The target is a DUF982 domain-containing protein from Rhizobiaceae.

Target sequence: MASVITILFSSRWRRSVNVGTDDLLSLQIRGPADAIRHMRENFRCKSGPTYWHAFELCHAAVRGELQTEFARAPFVAACAEDDAVARGG

Starting nanobody, numbered sequentially along the chain: EVQLVESGGGLVQTGDSLRLSCAASGSDGIIDVMAWFRQAPGKQRELVARVDTSGITDYADFAKVRFTISRDTAKQTVYLQMSSLRPEDTAVYYCAVRWRRKDYWGQGTQVTVSS

Co-folded model of the target and the binder:
């Protein structure tokens, strides 16, 4: 059987993840592709098991290897950990 | 620490166009949200438009038809193209950005639209 990797760039979570304060400058992450971009571009710390778990599951979701919704909670956990690192600034 | 420099404001006549620019420096990554706000004398500061890292834009109702926000990620610069300017658009226009959960504001650039 030939494997076809399907890229699901537009896949969305039922509820977006709001990163930071929910105000006029709020950042909404709508799905695993957005989450990957955010983790690559905007995290202060790109290491550790929480970060890599979220990163790997978001990638699997984009490839159609994991249900999209299953990547949301790992991403929320990664955001929370990165938020704790950022408090010193 | 992010620093912002606005430019492009000035005195123009009703019907004219202006392009505001705001260059951001000091970030070591792509800025989360870049936005324009404005404040007219005696009024509250209000959002004009915003754009995020995905390129998703959001506009205040008064701006939807006449104003366009865009960003140049390589230059970390946000623009506001304003068309069909009216006297009620007279205000100080502020660049604002959010980066790694902190907010940064420019000093503002005056736009004055005469009859």
């Amino acid at each position: 059987m030939a494997s076809v990797i399907t890229i699901l760039f537009s896949s969305r979570w039922r509820r977006s993840v709001n990163v930071g304060t929910d105000d006029l400058l709020s950042l909404q992450i709508r799905g695993p592709a957005d989450a990957i971009r955010h983790m690559r571009e905007n995290f202060r710390c790109k290491s550790g098991p929480t970060y890599w778990h979220a990163f790997e599951l978001c990638h699997a979701a984009v490839r159609g290897e994991l249900q999209t919704e299953f990547a949301r909670a790992p991403f929320v956990a990664a955001c929370a950990e990165d938020d704790a690192v950022a408090r010193g600034g | 620490e992010v620093q912002l420099v606005e430019s492009g404001g000035g005195l123009v006549q009703t019907g004219d166009s202006l392009r505001l620019s705001c260059a951001a420096s000091g970030s070591d990554g792509i800025i989360d949200v870049m936005a324009w706000f404005r404040q007219a004398p005696g009024k509250q500061r209000e959002l004009v438009a915003r754009v995020d890292t995905s390129g998703i834009t959001d506009y205040a109702d008064f701006a939807k038809v006449r104003f366009t926000i865009s960003r140049d990620t390589a230059k970390q610069t946000v623009y506001l193209q304003m068309s069909s300017l009216r006297p009620e658009d007279t205000a100080v226009y502020y660049c604002a950005v959010r980066w790694r959960r902190k907010d940064y504001w420019g000093q503002g650039t005056q736009v004055t639209v005469s009859s």

All structures and effects below are computed predictions, and none has been confirmed by experiment.

The first mutant pairs V33L with V97A, and the predicted effect on binding is strongly unfavorable. Binder V33, in CDR1, packs against target L25 and L27, while V97 in CDR3 only grazes L25. The mutant cannot be placed confidently on the target. Leucine may crowd a snug contact, or alanine may leave CDR3 less well supported. The starting design remains the incumbent, the best so far.

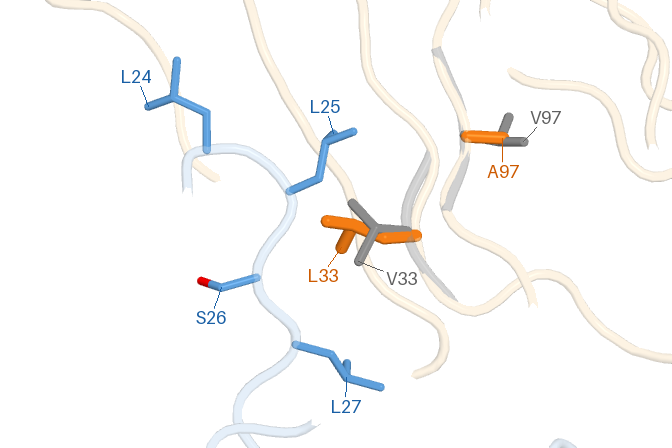
V33L and V97A laid onto the earlier pose near target L25 and L27, with old side chains in gray, new ones in orange and target residues in blue. These views use one predicted model apiece and draw its polar contacts as dashes; only those that persist from model to model count as bonds in the text.

Introduced together into CDR1, I30Y and I31T are a large setback for predicted binding. Binder I30 rests on E41 of the target helix and hydrogen bonds through its backbone to N42, which binder I31 merely brushes. No reliable pose emerges, so we can only infer that the bulkier tyrosine or the more polar threonine unsettles this loop.

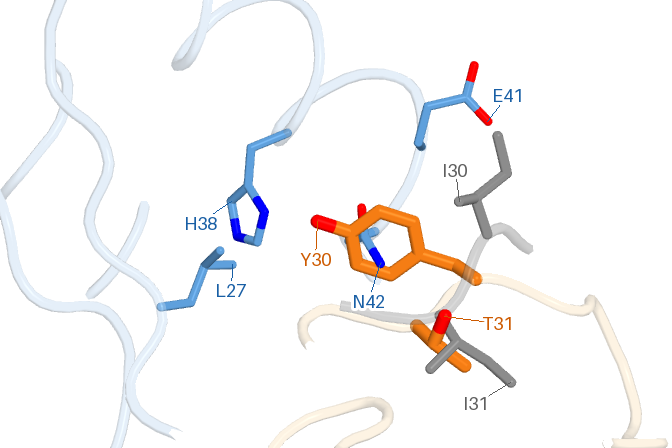
I30Y and I31T laid onto the earlier pose near target E41 and N42.

In CDR2, R50F with S54G pushes predicted binding sharply downward. Binder R50 hydrogen bonds to the backbone of target L24 and S26, and binder S54 to target D34 and R37. Neither replacement has a side chain that can make such bonds, which may be why the model finds no convincing pose.

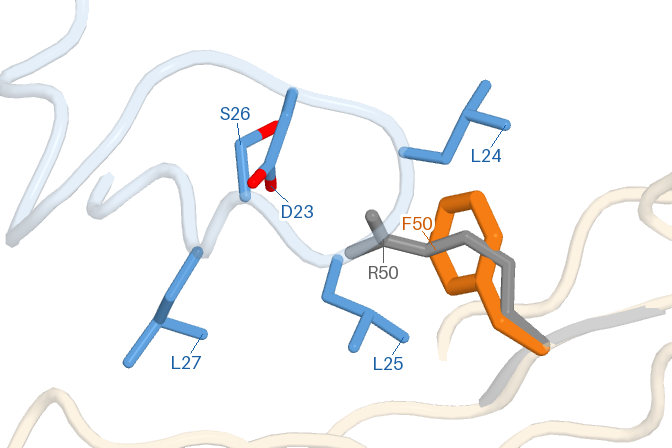
R50F laid onto the earlier pose beside target L24, L25 and S26.

According to the prediction, R50Q alone binds far worse than the incumbent. Its pose is uncertain too. Glutamine can donate hydrogen bonds, but it is shorter than arginine and uncharged, so it probably cannot grip the target loop's backbone in the same way.

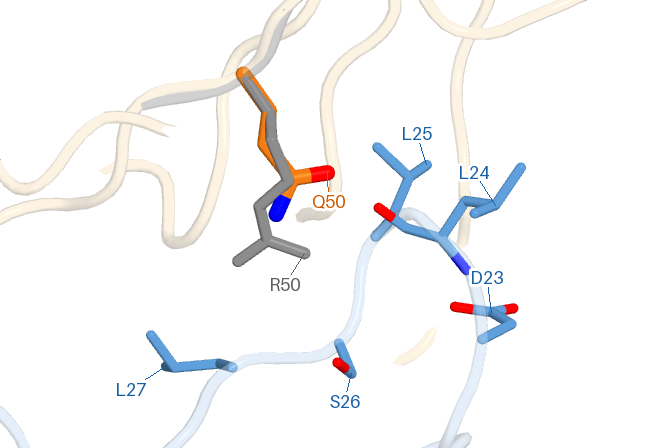
R50Q laid onto the earlier pose beside target L24, L25 and S26.

Under I31N and R101Y, predicted binding is impaired. Binder I31 has little contact to lose, whereas R101 in CDR3 forms salt bridges with target D82 and D83. Tyrosine gives up that charge pairing, but with two mutations and no dependable pose, the cause stays open.

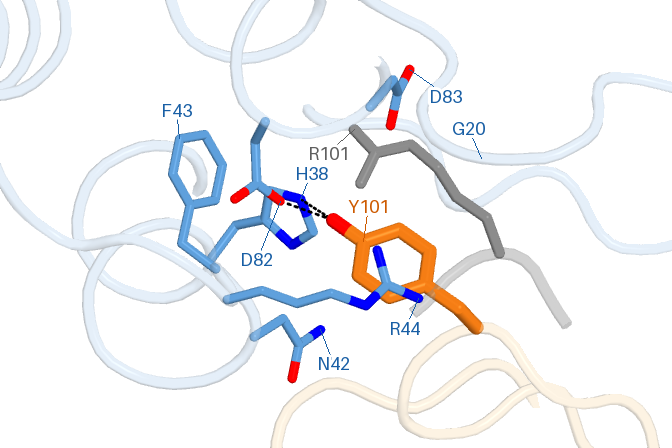
R101Y shown with target R44, D82 and D83.

For D32S, the computed effect is strongly unfavorable. Binder D32, in CDR1, lies against target L27 and hydrogen bonds to N42, linking a strand and a helix of the target. The mutant has no trustworthy pose, and serine may simply be too short to serve both contacts.

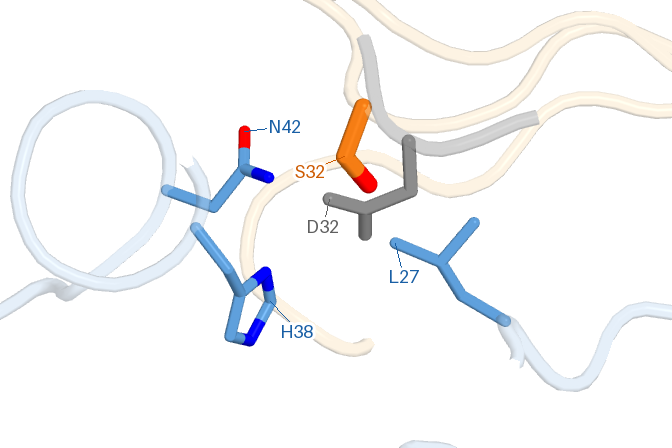
D32S shown with target L27, H38 and N42.

Combining I30N with D103Y is a major setback for modelled binding. Asparagine removes the hydrophobic side chain that meets target E41. Binder D103, in CDR3, touches target L25 and sits near the like-charged D23, so removing its charge looks attractive on paper. The pose is unresolved, however, and either mutation could be responsible.

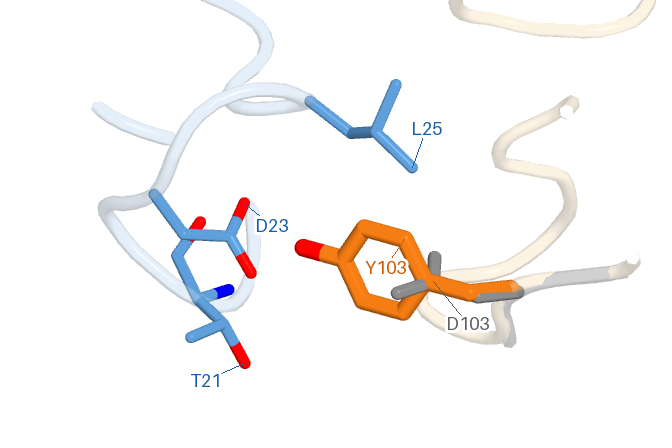
D103Y laid onto the earlier pose near target T21, D23 and L25.

R50N drives predicted binding steeply downward. Again the model cannot settle on a pose. Asparagine is shorter still than glutamine, reinforcing the inference that polarity alone cannot replace arginine's reach toward the target backbone.

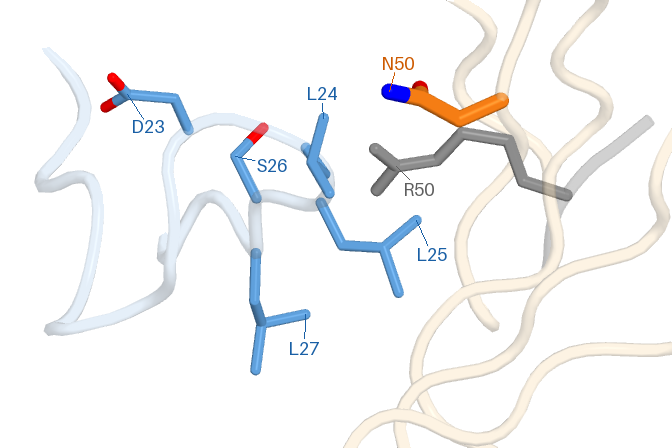
R50N shown with target L24, L25 and S26.

The S54F mutant is predicted to bind far better than the incumbent. Serine's hydrogen bonds to target D34 and R37 give way to a ring that packs against both residues and extends to L27 and I29 on the strand. Binder T53 also gains a backbone hydrogen bond to R37. The ring seems to cover a partly hydrophobic patch that serine leaves open, showing that a polar contact can be worth trading for a fuller fit. This mutant becomes the incumbent.

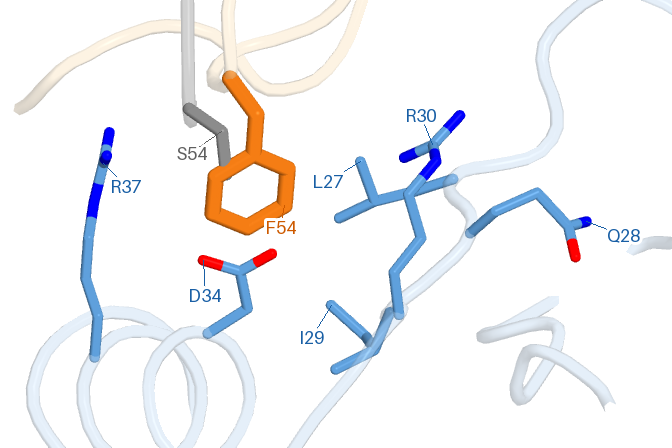
S54F shown with target L27, I29, D34 and R37.

With R98K and R101F in CDR3, predicted binding is severely impaired. Binder K98 keeps the salt bridge to target D23 and the packing on L25, but trades arginine's hydrogen bonds to the backbone of T21 and L25 for a bond to T21 only. Binder F101 exchanges the salt bridges to D82 and D83 for packing on target G20, D83 and A86. A ring may suit this acidic spot poorly, though the two effects cannot be separated.

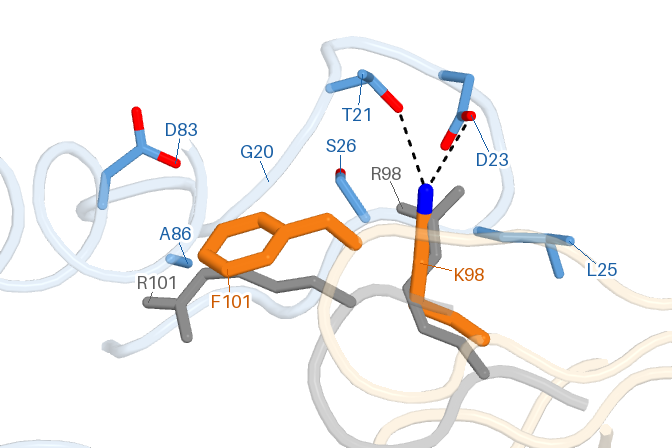
R98K and R101F shown with target T21, D23, L25, D83 and A86.

For R98L with R101S, the predicted effect is favorable. Binder L98 gives up arginine's polar contacts and packs against target S26 and L27, while S101 hydrogen bonds to D83. The original salt bridges are therefore dispensable in this combination. Leucine plausibly suits the leucine-rich target surface, but neither mutation is tested alone. Both join S54F in the new incumbent.

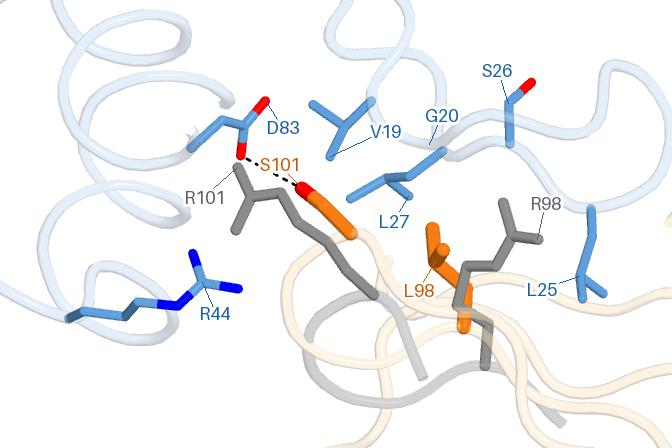
R98L and R101S shown with target S26, L27 and D83.

Made together in CDR2, F54M and I56V are a large setback for predicted binding. Methionine still touches target D34 and R37 but loses L27 and I29, and the shorter valine scarcely reaches R30, against which isoleucine rests. Binder T53 also loses its contacts with L27 and R37. The loop appears to loosen as its packing thins.

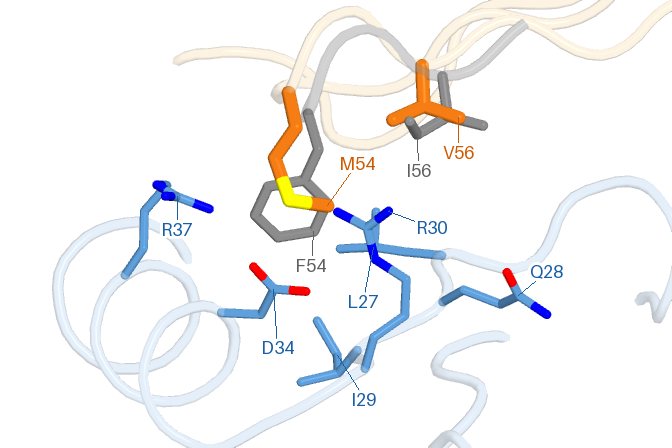
F54M and I56V shown with target L27, I29, R30, D34 and R37.

F54N sends modelled binding sharply downward. Asparagine hydrogen bonds to target R37, but the ring's packing disappears, and binder T53 again loses its hold on L27 and R37. This single mutation supports the view that covering the patch matters more than adding a polar bond.

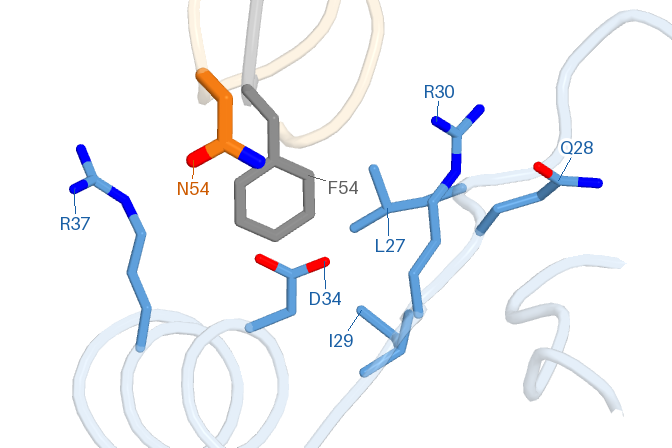
F54N shown with target L27, I29, D34 and R37.

The model has D103W binding far worse than the incumbent. Binder D103 now lies near the like-charged target D22, and tryptophan removes that pairing while packing on D22 and L25. Yet binder A96 loses contact with L25, and L98 with L27. The large ring may displace its CDR3 neighbors, costing more than the charge relief returns.

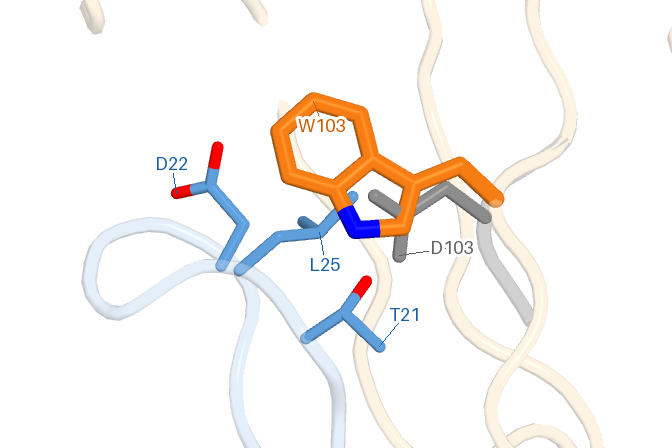
D103W shown with target T21, D22 and L25.

Under F54W and S101A, predicted binding is essentially preserved. Tryptophan keeps the packing on target L27, D34 and R37, swaps I29 for R30, and hydrogen bonds to the backbone of Q28. Alanine drops the bond to target D83 and only skims V19 and G20. Both mutations may be tolerated, or a gain may offset a loss. The incumbent stays.

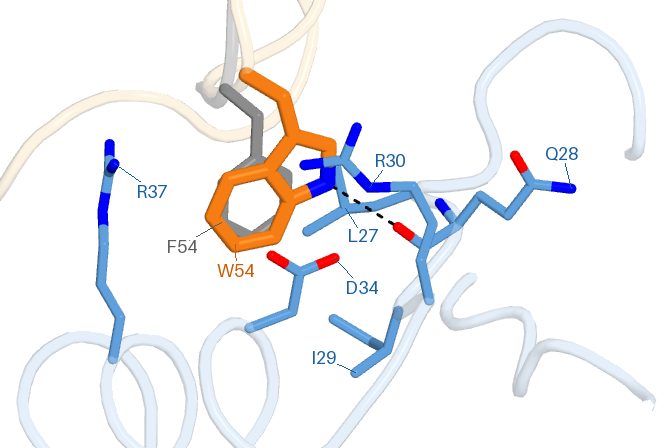
F54W shown with target L27, Q28, R30, D34 and R37.

For R50K with A96L, the computed effect is unfavorable. Lysine retains the positive charge but loses the hydrogen bonds to the backbone of target L24 and S26. In CDR3, L96 adds target L24 to alanine's contact with L25, while binder L98 slips off L27. The leucine may share the blame, but the lost bonds fit the earlier evidence that arginine's long, branched side chain matters.

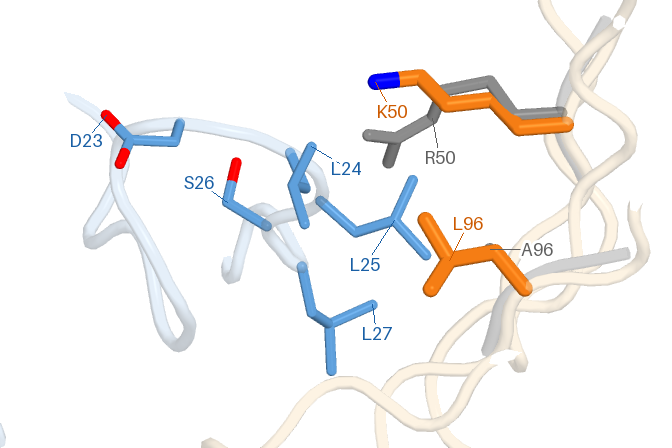
R50K and A96L shown with target L24, L25 and S26.

Introduced together, G29S and K102R are an improvement for predicted binding. Neither original residue contacts the target steadily. Binder S29, in CDR1, now hydrogen bonds to target N42, and I30 regains its backbone bond there. In CDR3, R102 comes near the like-charged target R44, and S101 trades its bond to D83 for packing on A84. Firmer anchoring at N42 is a plausible explanation, though neither mutation is isolated. Both are kept.

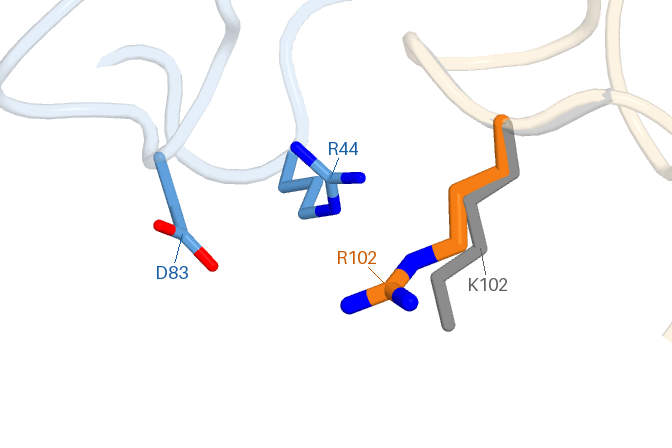
K102R shown with target R44 and D83.

This last incumbent is the best design overall, carrying G29S, S54F, R98L, R101S and K102R. It has a confidently modelled interface and is predicted to bind far better than the start.

Final sequence: EVQLVESGGGLVQTGDSLRLSCAASGSDSIIDVMAWFRQAPGKQRELVARVDTFGITDYADFAKVRFTISRDTAKQTVYLQMSSLRPEDTAVYYCAVLWRSRDYWGQGTQVTVSS

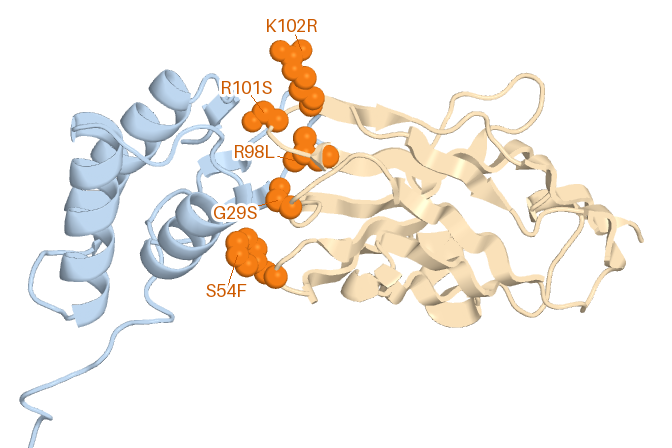
The final complex, with the target in pale blue, the binder in pale orange and the side chains that differ from the start as orange spheres.

For this target, the predictions favor an aromatic ring at binder position 54, between the strand at target L27 and I29 and the helix at D34 and R37. Phenylalanine has the clearest support, and tryptophan appears tolerable. They favor arginine at binder position 50 to hold the backbone of target L24 and S26, and aspartate at 32 to span target L27 and N42. With less certainty, since the evidence comes from paired mutations, they favor binder V33 and L98 against target L25 and L27, S29 and I30 beside target N42, and a small residue at binder position 101.

They argue against replacing binder R50 even with a polar residue, putting small polar side chains at 54, or adding a large ring at 103. Like charges persist in the best design, so removing one is no assured gain if the replacement disturbs the packing around target L25 and L27.